Mutational analysis of an antibody Fv designed against SGF29

The target was the C-terminal domain of the SAGA complex subunit SGF29 from Saccharomyces cerevisiae.

Target sequence (residues cited without a prefix): PNAPILVGSEVAYKPRRGSADGEWIQCEVLKVVADGTRFEVRDPEPDELGNSGKVYKCNRKELLLIPPGFPTKNYPPGTKVLARYPETTTFYPAIVIGTKRDGTCRLRFDGEEEVDKETEVTRRLVLPSPTALAN

Starting Fv (heavy chain H:, light chain L:, each numbered sequentially): VH: EVQLVQSGAEVKKPGSSVKVSCKASGGTSSVRHISWVRQAPGQGLEWMGGINLTSGTANYAQKFQGRVTITADESTSTAYMELSSLRSEDTAVYYCARTPQYHFSTASWGQGTLVTVSS VL: NFMLTQPHSVSESPGKTVTISCTRSSGKSIGFNVYWYQQRPGSAPTTVIYRNYERSSGVPDRFSGSIDSSSNSASLTISGLKTEDEADYYCQSWHVFKRLSVFGGGTKLTVL

The predicted pose of the binder on its target:
Amino acid sequence: PNAPILVGSEVAYKPRRGSADGEWIQCEVLKVVADGTRFEVRDPEPDELGNSGKVYKCNRKELLLIPPGFPTKNYPPGTKVLARYPETTTFYPAIVIGTKRDGTCRLRFDGEEEVDKETEVTRRLVLPSPTALAN
Amino acid sequence: EVQLVQSGAEVKKPGSSVKVSCKASGGTSSVRHISWVRQAPGQGLEWMGGINLTSGTANYAQKFQGRVTITADESTSTAYMELSSLRSEDTAVYYCARTPQYHFSTASWGQGTLVTVSS
Amino acid sequence: NFMLTQPHSVSESPGKTVTISCTRSSGKSIGFNVYWYQQRPGSAPTTVIYRNYERSSGVPDRFSGSIDSSSNSASLTISGLKTEDEADYYCQSWHVFKRLSVFGGGTKLTVL
């Protein structure tokens, strides 16, 4: 999470005008400027005419690195995280319920209305919540 | 530039079934999710269900659960919607649309398929 | 299971501003993500606003989207109205966690 963010990095980007639900959008870093303090990131989804996806200018606080490798440390139960919901490219707040032997996280998403429903997400796509831990 | 081309209009009797196809082609991005939306004459748009073309997972509006089946053939980028036990109130234009699960920039809509249910 | 409520019709004179509301019924969901569609008679709908605020390619900047989380609603605002804006407008939202979508009832905009 604290590794440097470089051109080509996959990141979760916090839109400035997002919904109340705290969603973060998976993006790719196009530029790193101002000695690593400012970034341009692109939503990888092109528009209906095939034009490049929207580019956002942002600072480091609006980004979470999606690690390229497989993280080795598990989150304890109760940890607040941001996790990519299956079959989407968006990260939503969730709480870790547990971790499977292969490292897959068992999560309860904050927006889940079904009582006790858990969703499994691969460890690489489960990021520390910036609001739960100050750096 | 993504084009969604639907099968032609159909006239059906009550109690029968209809299967409408929607083929995606063109554009610079993969079509991953197709929704089916209908519009009865003079009425609004009504979401029927959708399918992830890669996983084959379909989801349906409660109103149509049990009567609609949505399938896909990923190799041809084609989605299908089959509606059974047709009634006169199923007369509508049926659209397919590339709709975002949430992240895509915009939707592309098919041209529509008129299904008329009459005796 | 939620509904989206729109006014049945709105009208306004050319050059003026109109706002079309889209109110979600009760219930909580993650990501109140609203899309707005324009439909002219005899045609398939076209997208004007996606993801609450973003204009589709080719849509003039006099079209804008907004969200009011406290009232659980979204709005499409059209300023500098032109007669060509006369159409039906639909809002749509997705419930990511239930994998469901809902359309509003539609609003007929008349430009007098």

All structures and binding outcomes described here were computational predictions, not measurements.

1. L:V96P + L:R99G was predicted to weaken binding greatly. In the starting design, L:Val96 lay against Tyr85 and Tyr92, while L:Arg99 formed a salt bridge with Glu87 and a hydrogen bond to the Pro86 backbone. The variant could not be placed reliably on the target. Losing the arginine or reshaping CDR-L3 with proline and glycine may have been responsible, and the starting design remained the parent sequence.

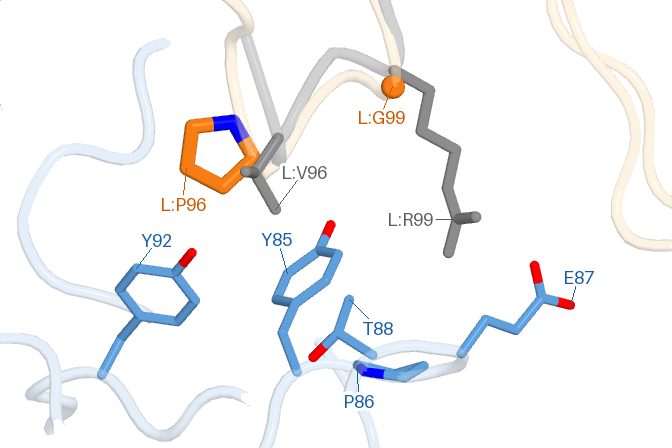
L:V96P + L:R99G, with old side chains in gray, new ones in orange, and target residues including Tyr85, Glu87 and Tyr92 in blue. Throughout, dashed lines are the polar contacts of just the one model drawn; the discussion ignores those that don't recur across predictions.

2. H:T57K + L:K28N + L:R51L + L:R99I seemed to matter little for predicted binding and was not retained. Salt bridges from L:Arg51 to Asp43 and from L:Arg99 to Glu87 disappeared. In exchange, L:Ile99 met Tyr85, H:Lys57 met Glu87, L:Asn28 hydrogen-bonded to Glu113, and H:Arg32 paired with Glu45. These gains plausibly offset the losses.

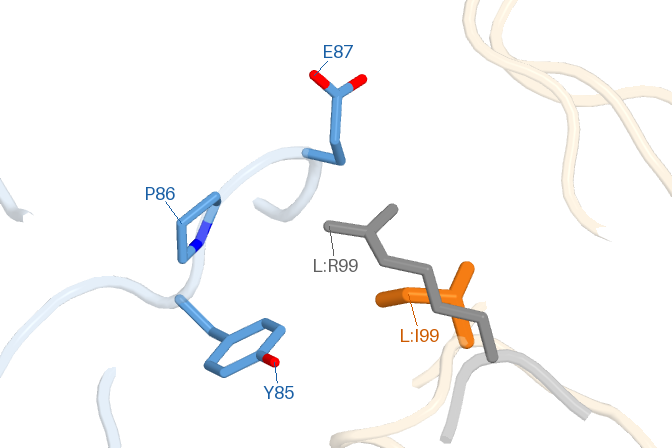
L:R99I beside Tyr85, Pro86 and Glu87.

3. H:Y102H + H:F104K amounted to a predicted setback and was discarded. Both CDR-H3 positions had previously made little contact. In a shifted pose, H:His102 hydrogen-bonded to Glu45, while H:Lys104 bonded to Asp43 and Tyr56 but approached the positive Lys54. Repulsion there, together with loss of the bridge between L:Arg51 and Asp43, may have outweighed the new bonds.

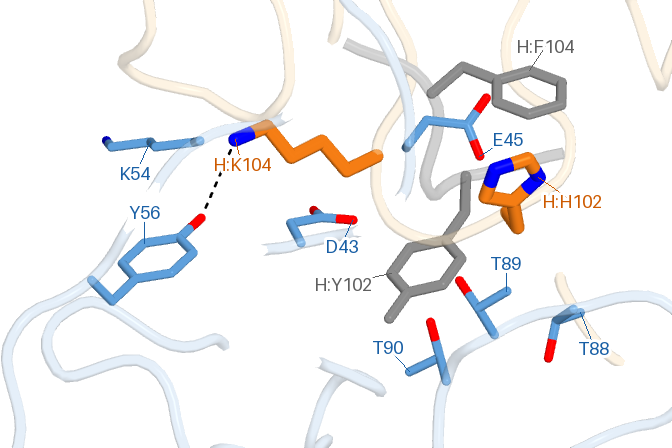
H:Y102H + H:F104K with Asp43, Glu45, Lys54 and Tyr56.

4. Modelled binding with H:H103N + L:N33S improved slightly, and this variant became the parent sequence. H:His103 had rested against Glu45, whereas the smaller H:Asn103 lay against Thr89. L:Ser33 grazed Glu23, where the asparagine had made no lasting contact. Smaller polar residues may have fitted more easily, although neither mutation was tested alone.

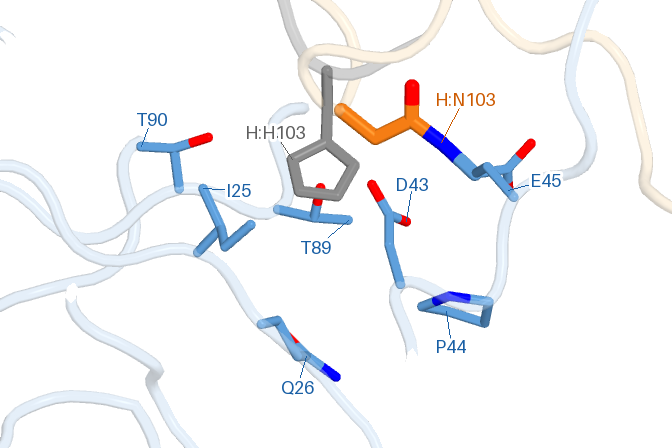
H:H103N with Asp43, Glu45, Thr89 and Thr90.

5. H:H33F + H:A107L was expected to leave affinity essentially intact and was not carried forward. H:Phe33 and H:Leu107 turned marginal contacts with Glu87 and Glu48, respectively, into closer packing, and the H:Gln101 backbone bonded to Glu45. Nonpolar side chains can cover a glutamate's methylene groups but cannot satisfy its charge, which may have limited the benefit.

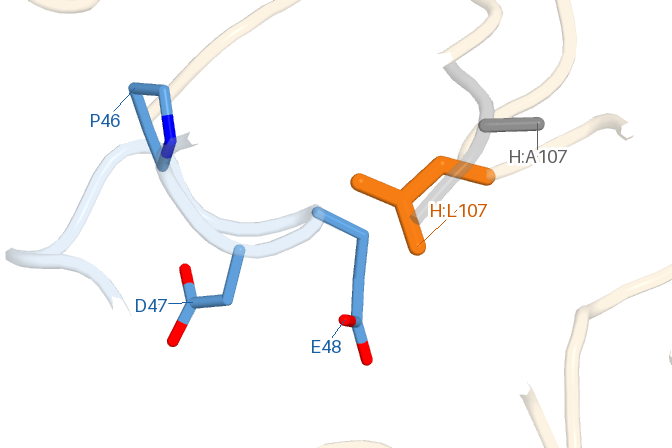
H:A107L beside Pro46, Asp47 and Glu48.

6. H:S29F + H:Y102H + L:F32Y + L:S56P made computed binding scarcely different, so the parent sequence stood. As the pose shifted, all four formerly peripheral positions engaged the target. H:Phe29 covered Pro46 and Gly50, H:His102 hydrogen-bonded to Asp43 and Thr89, L:Tyr32 lay along the loop around Gly18, and L:Pro56 met Glu48. Packing was lost at Lys54 and Glu113, but the contacts did not clearly explain the absence of a gain.

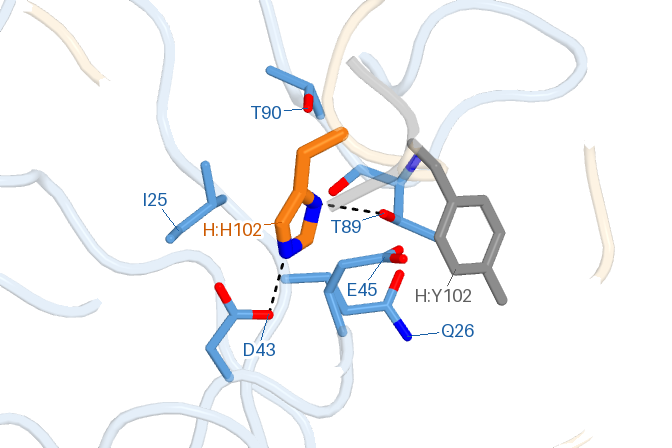
H:Y102H near Ile25, Asp43 and Thr89, with the old binder superimposed on the new pose.

7. L:F32Y + L:R51V weakened predicted binding and was set aside. L:Phe32 had only brushed Ser19, whereas the tyrosine reached Pro15, Gly18 and Glu23. Valine, however, could not reproduce the bonds from L:Arg51 to Asp43 and Tyr56, and L:Lys98 lost its bridge to Glu113. Removal of L:Arg51 had been tolerated in variant 2, so its cost probably depended on compensation elsewhere.

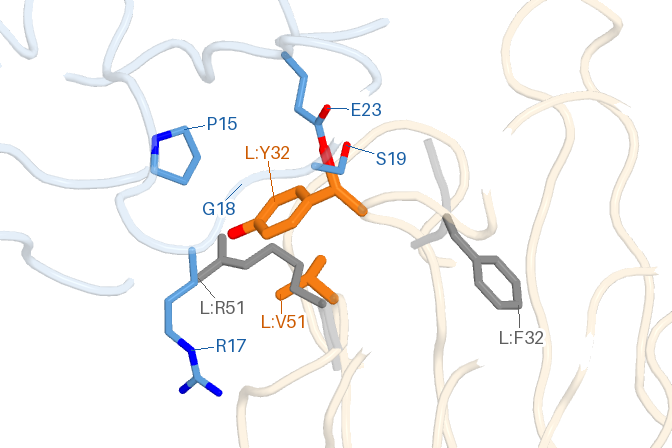
L:F32Y + L:R51V with Pro15, Gly18, Ser19 and Glu23, the old binder overlaid on the new pose.

8. H:S29F + H:H33P + H:Y102H seemed to hurt modelled binding severely and was rejected. The original residues touched the target only lightly, and no dependable pose emerged for the variant. Because variant 6 had accommodated the other two mutations, suspicion fell on H:Pro33, which may have distorted the end of CDR-H1 by restricting the backbone and removing an amide hydrogen.

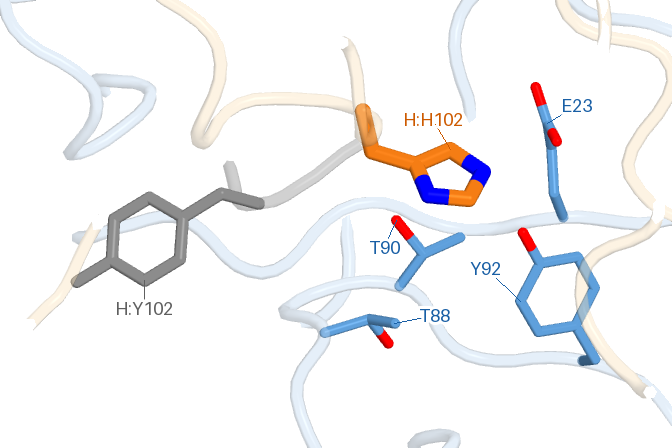
H:Y102H with Glu23, Thr88, Thr90 and Tyr92, the old binder superimposed on the new pose.

9. L:G31R + L:Y50W represented a setback in the predictions and was not kept. L:Arg31 preserved the glycine's backbone hydrogen bond to Asp21 and added packing there. The framework residue L:Trp50 pressed against Lys54, which the tyrosine had hardly reached. The pose shifted and L:Glu54 lost its packing with Lys54, suggesting that the added bulk disturbed the existing fit.

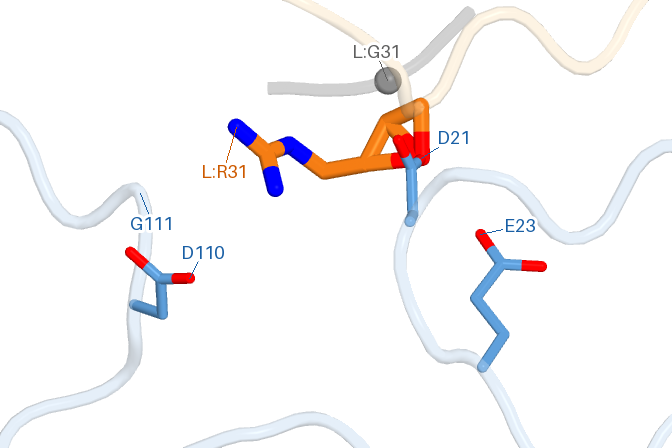
L:G31R with Asp21, Glu23, Asp110 and Gly111.

10. Predicted binding with H:S29F + H:Y102H + L:G31L improved, establishing a new parent sequence. Where serine and tyrosine had made glancing contacts, H:Phe29 covered Pro46 and Gly50, and H:His102 settled against Ile25, Asp43 and Glu45, hydrogen-bonding to Asp43 and Thr89. L:Leu31 exchanged the backbone bond to Asp21 for packing against Glu23, and the H:Gln101 backbone bonded to Glu45 and Thr89. The compact, polar imidazole appeared to suit this acidic patch. Both heavy-chain mutations had also occurred in variants 6 and 8, however, so any benefit depended on their partners.

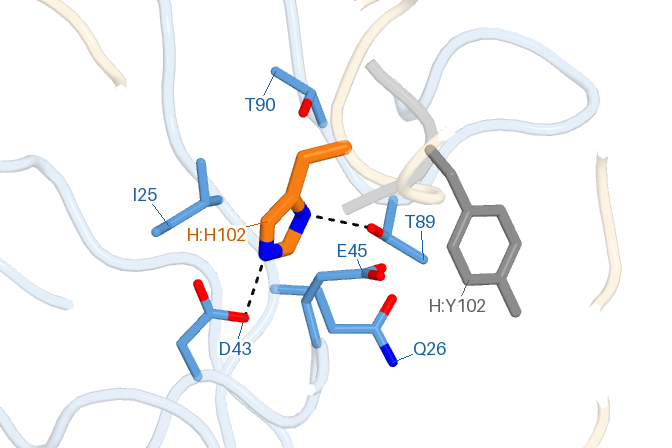
H:Y102H among Ile25, Asp43, Glu45 and Thr89, with the old binder overlaid on the new pose.

11. H:T106F + L:Y53D + L:V96P was expected to lower affinity and was not adopted. H:Phe106, like the threonine, found no stable partner. L:Asp53 stayed against Arg17 and replaced packing at Gly18 with a hydrogen bond to its backbone, while L:Pro96 kept Tyr92 but released Tyr85. Contacts with Glu48, Pro86 and Glu87 were also lost elsewhere, so the decline could not be assigned to one mutation.

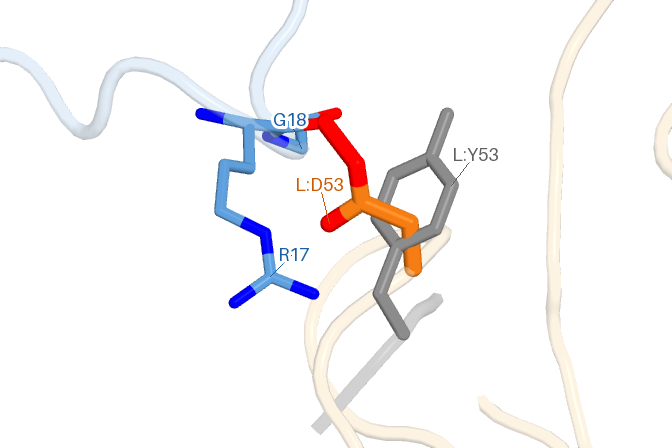
L:Y53D beside Arg17 and Gly18.

12. H:P100N + H:H102F + L:S56Y made computed binding much weaker, leaving the parent sequence unchanged. H:Pro100 had rested on Glu45 and L:Ser56 had skimmed Glu48, but no reliable pose was obtained for the variant. Phenylalanine cannot form the side-chain hydrogen bonds of H:His102, and removing the proline may also have loosened CDR-H3.

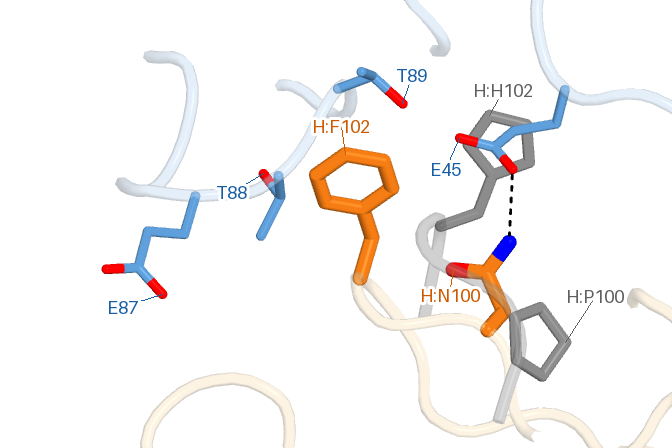
H:P100N + H:H102F with Glu45, Glu87, Thr88 and Thr89, the old binder superimposed on the new pose.

13. L:Y53Q + L:E54Y left predicted binding much as it was and was not retained. L:Gln53 preserved the tyrosine's contact with Arg17 and bonded to its backbone. L:Tyr54 gave up the glutamate's salt bridge with Lys54 for a hydrogen bond to the Gly18 backbone. This part of CDR-L2 apparently tolerated alternative polar contacts.

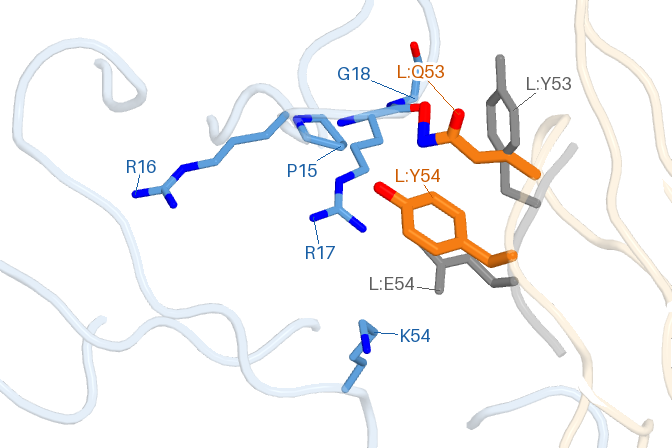
L:Y53Q + L:E54Y with Arg17, Gly18 and Lys54.

14. H:F29H + H:H102Q + L:Y50D appeared to impair modelled binding and was discarded. H:Gln102 maintained hydrogen bonds to Asp43 and Thr89, but H:His29 no longer covered Pro46 and Gly50. L:Asp50, replacing a tyrosine near Lys54, brought negative charge close to Glu48, and H:Arg98 lost its bridge to Glu45. Lost packing and unfavorable electrostatics were therefore plausible causes.

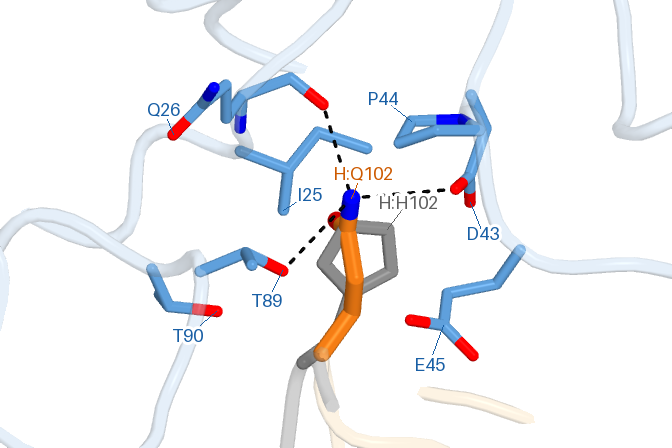
H:H102Q with Gln26, Asp43, Glu45 and Thr89.

15. H:A107L + L:Y53D + L:H95D + L:V96P amounted to a predicted improvement and was kept. H:Leu107 lay against Glu45, whereas alanine had only grazed Glu48. L:Asp53 largely withdrew from Arg17 and Gly18, L:Pro96 lost Tyr85, and L:Asp95 turned a faint contact with Glu113 into a close approach of like charges. Elsewhere, L:Phe32 gained Tyr92, L:Ser33 bonded to Glu23 and L:Tyr50 met Lys54, although L:Arg99 lost its bridge to Glu87. These mixed changes did not readily explain the gain, and comparison with variants 5 and 11 suggested that it depended on the combination or on L:H95D.

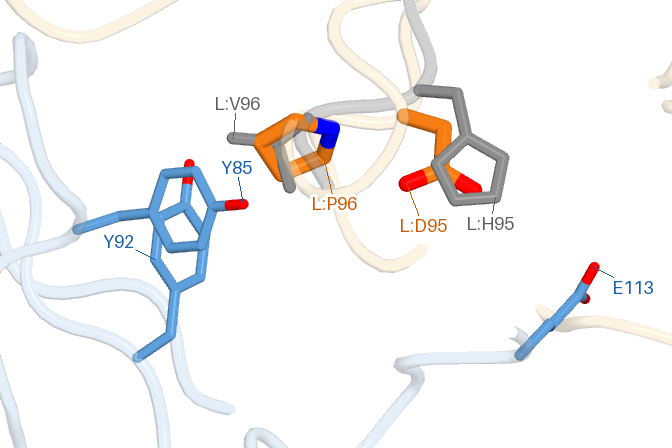
L:H95D + L:V96P beside Tyr85, Tyr92 and Glu113.

Variant 15 was the best design overall, carrying H:S29F + H:Y102H + H:H103N + H:A107L + L:G31L + L:N33S + L:Y53D + L:H95D + L:V96P. It was predicted to bind far better than the starting design, with moderate confidence in the modelled interface.

Final sequence: VH: EVQLVQSGAEVKKPGSSVKVSCKASGGTFSVRHISWVRQAPGQGLEWMGGINLTSGTANYAQKFQGRVTITADESTSTAYMELSSLRSEDTAVYYCARTPQHNFSTLSWGQGTLVTVSS VL: NFMLTQPHSVSESPGKTVTISCTRSSGKSILFSVYWYQQRPGSAPTTVIYRNDERSSGVPDRFSGSIDSSSNSASLTISGLKTEDEADYYCQSWDPFKRLSVFGGGTKLTVL

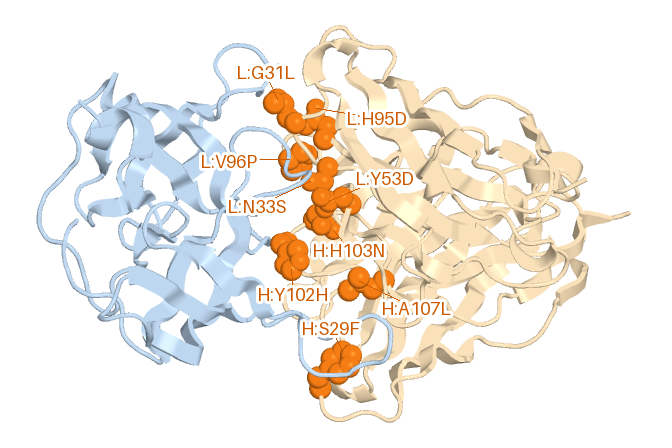
The final complex, with the target in pale blue, the binder in pale orange, and side chains that differ from the start as orange spheres.

Taken together, the predictions favored a binder that met this largely acidic surface with well-placed basic and hydrogen-bonding groups. H:Arg98 paired with Glu45, L:Arg51 with Asp43, and L:Lys28 and L:Lys98 with Glu113, while the small polar H:Asn52 and H:Ser55 bonded to Glu87. In CDR-H3, the favored arrangement placed the compact, polar H:His102 against Ile25 and Asp43, with the loop backbone bonded to Thr89 and Thr90. Nonpolar side chains supplied packing: H:Phe29 at Pro46 and Gly50, H:Pro100 and H:Leu107 at Glu45, and L:Phe97 among Tyr85, Tyr92 and Phe109. Several of these residues were never mutated, so their importance rested on modelled contacts alone.

The predictions disfavored combinations that changed loop flexibility through H:H33P, H:P100N or L:R99G, removed side-chain hydrogen bonding through H:H102F, or replaced L:Tyr50 with tryptophan or aspartate. Like charges near Lys54 or Glu48 also accompanied losses, although one near Glu113 was tolerated. Additional contacts alone did not ensure better predicted binding, and every gain came from mutations assessed together.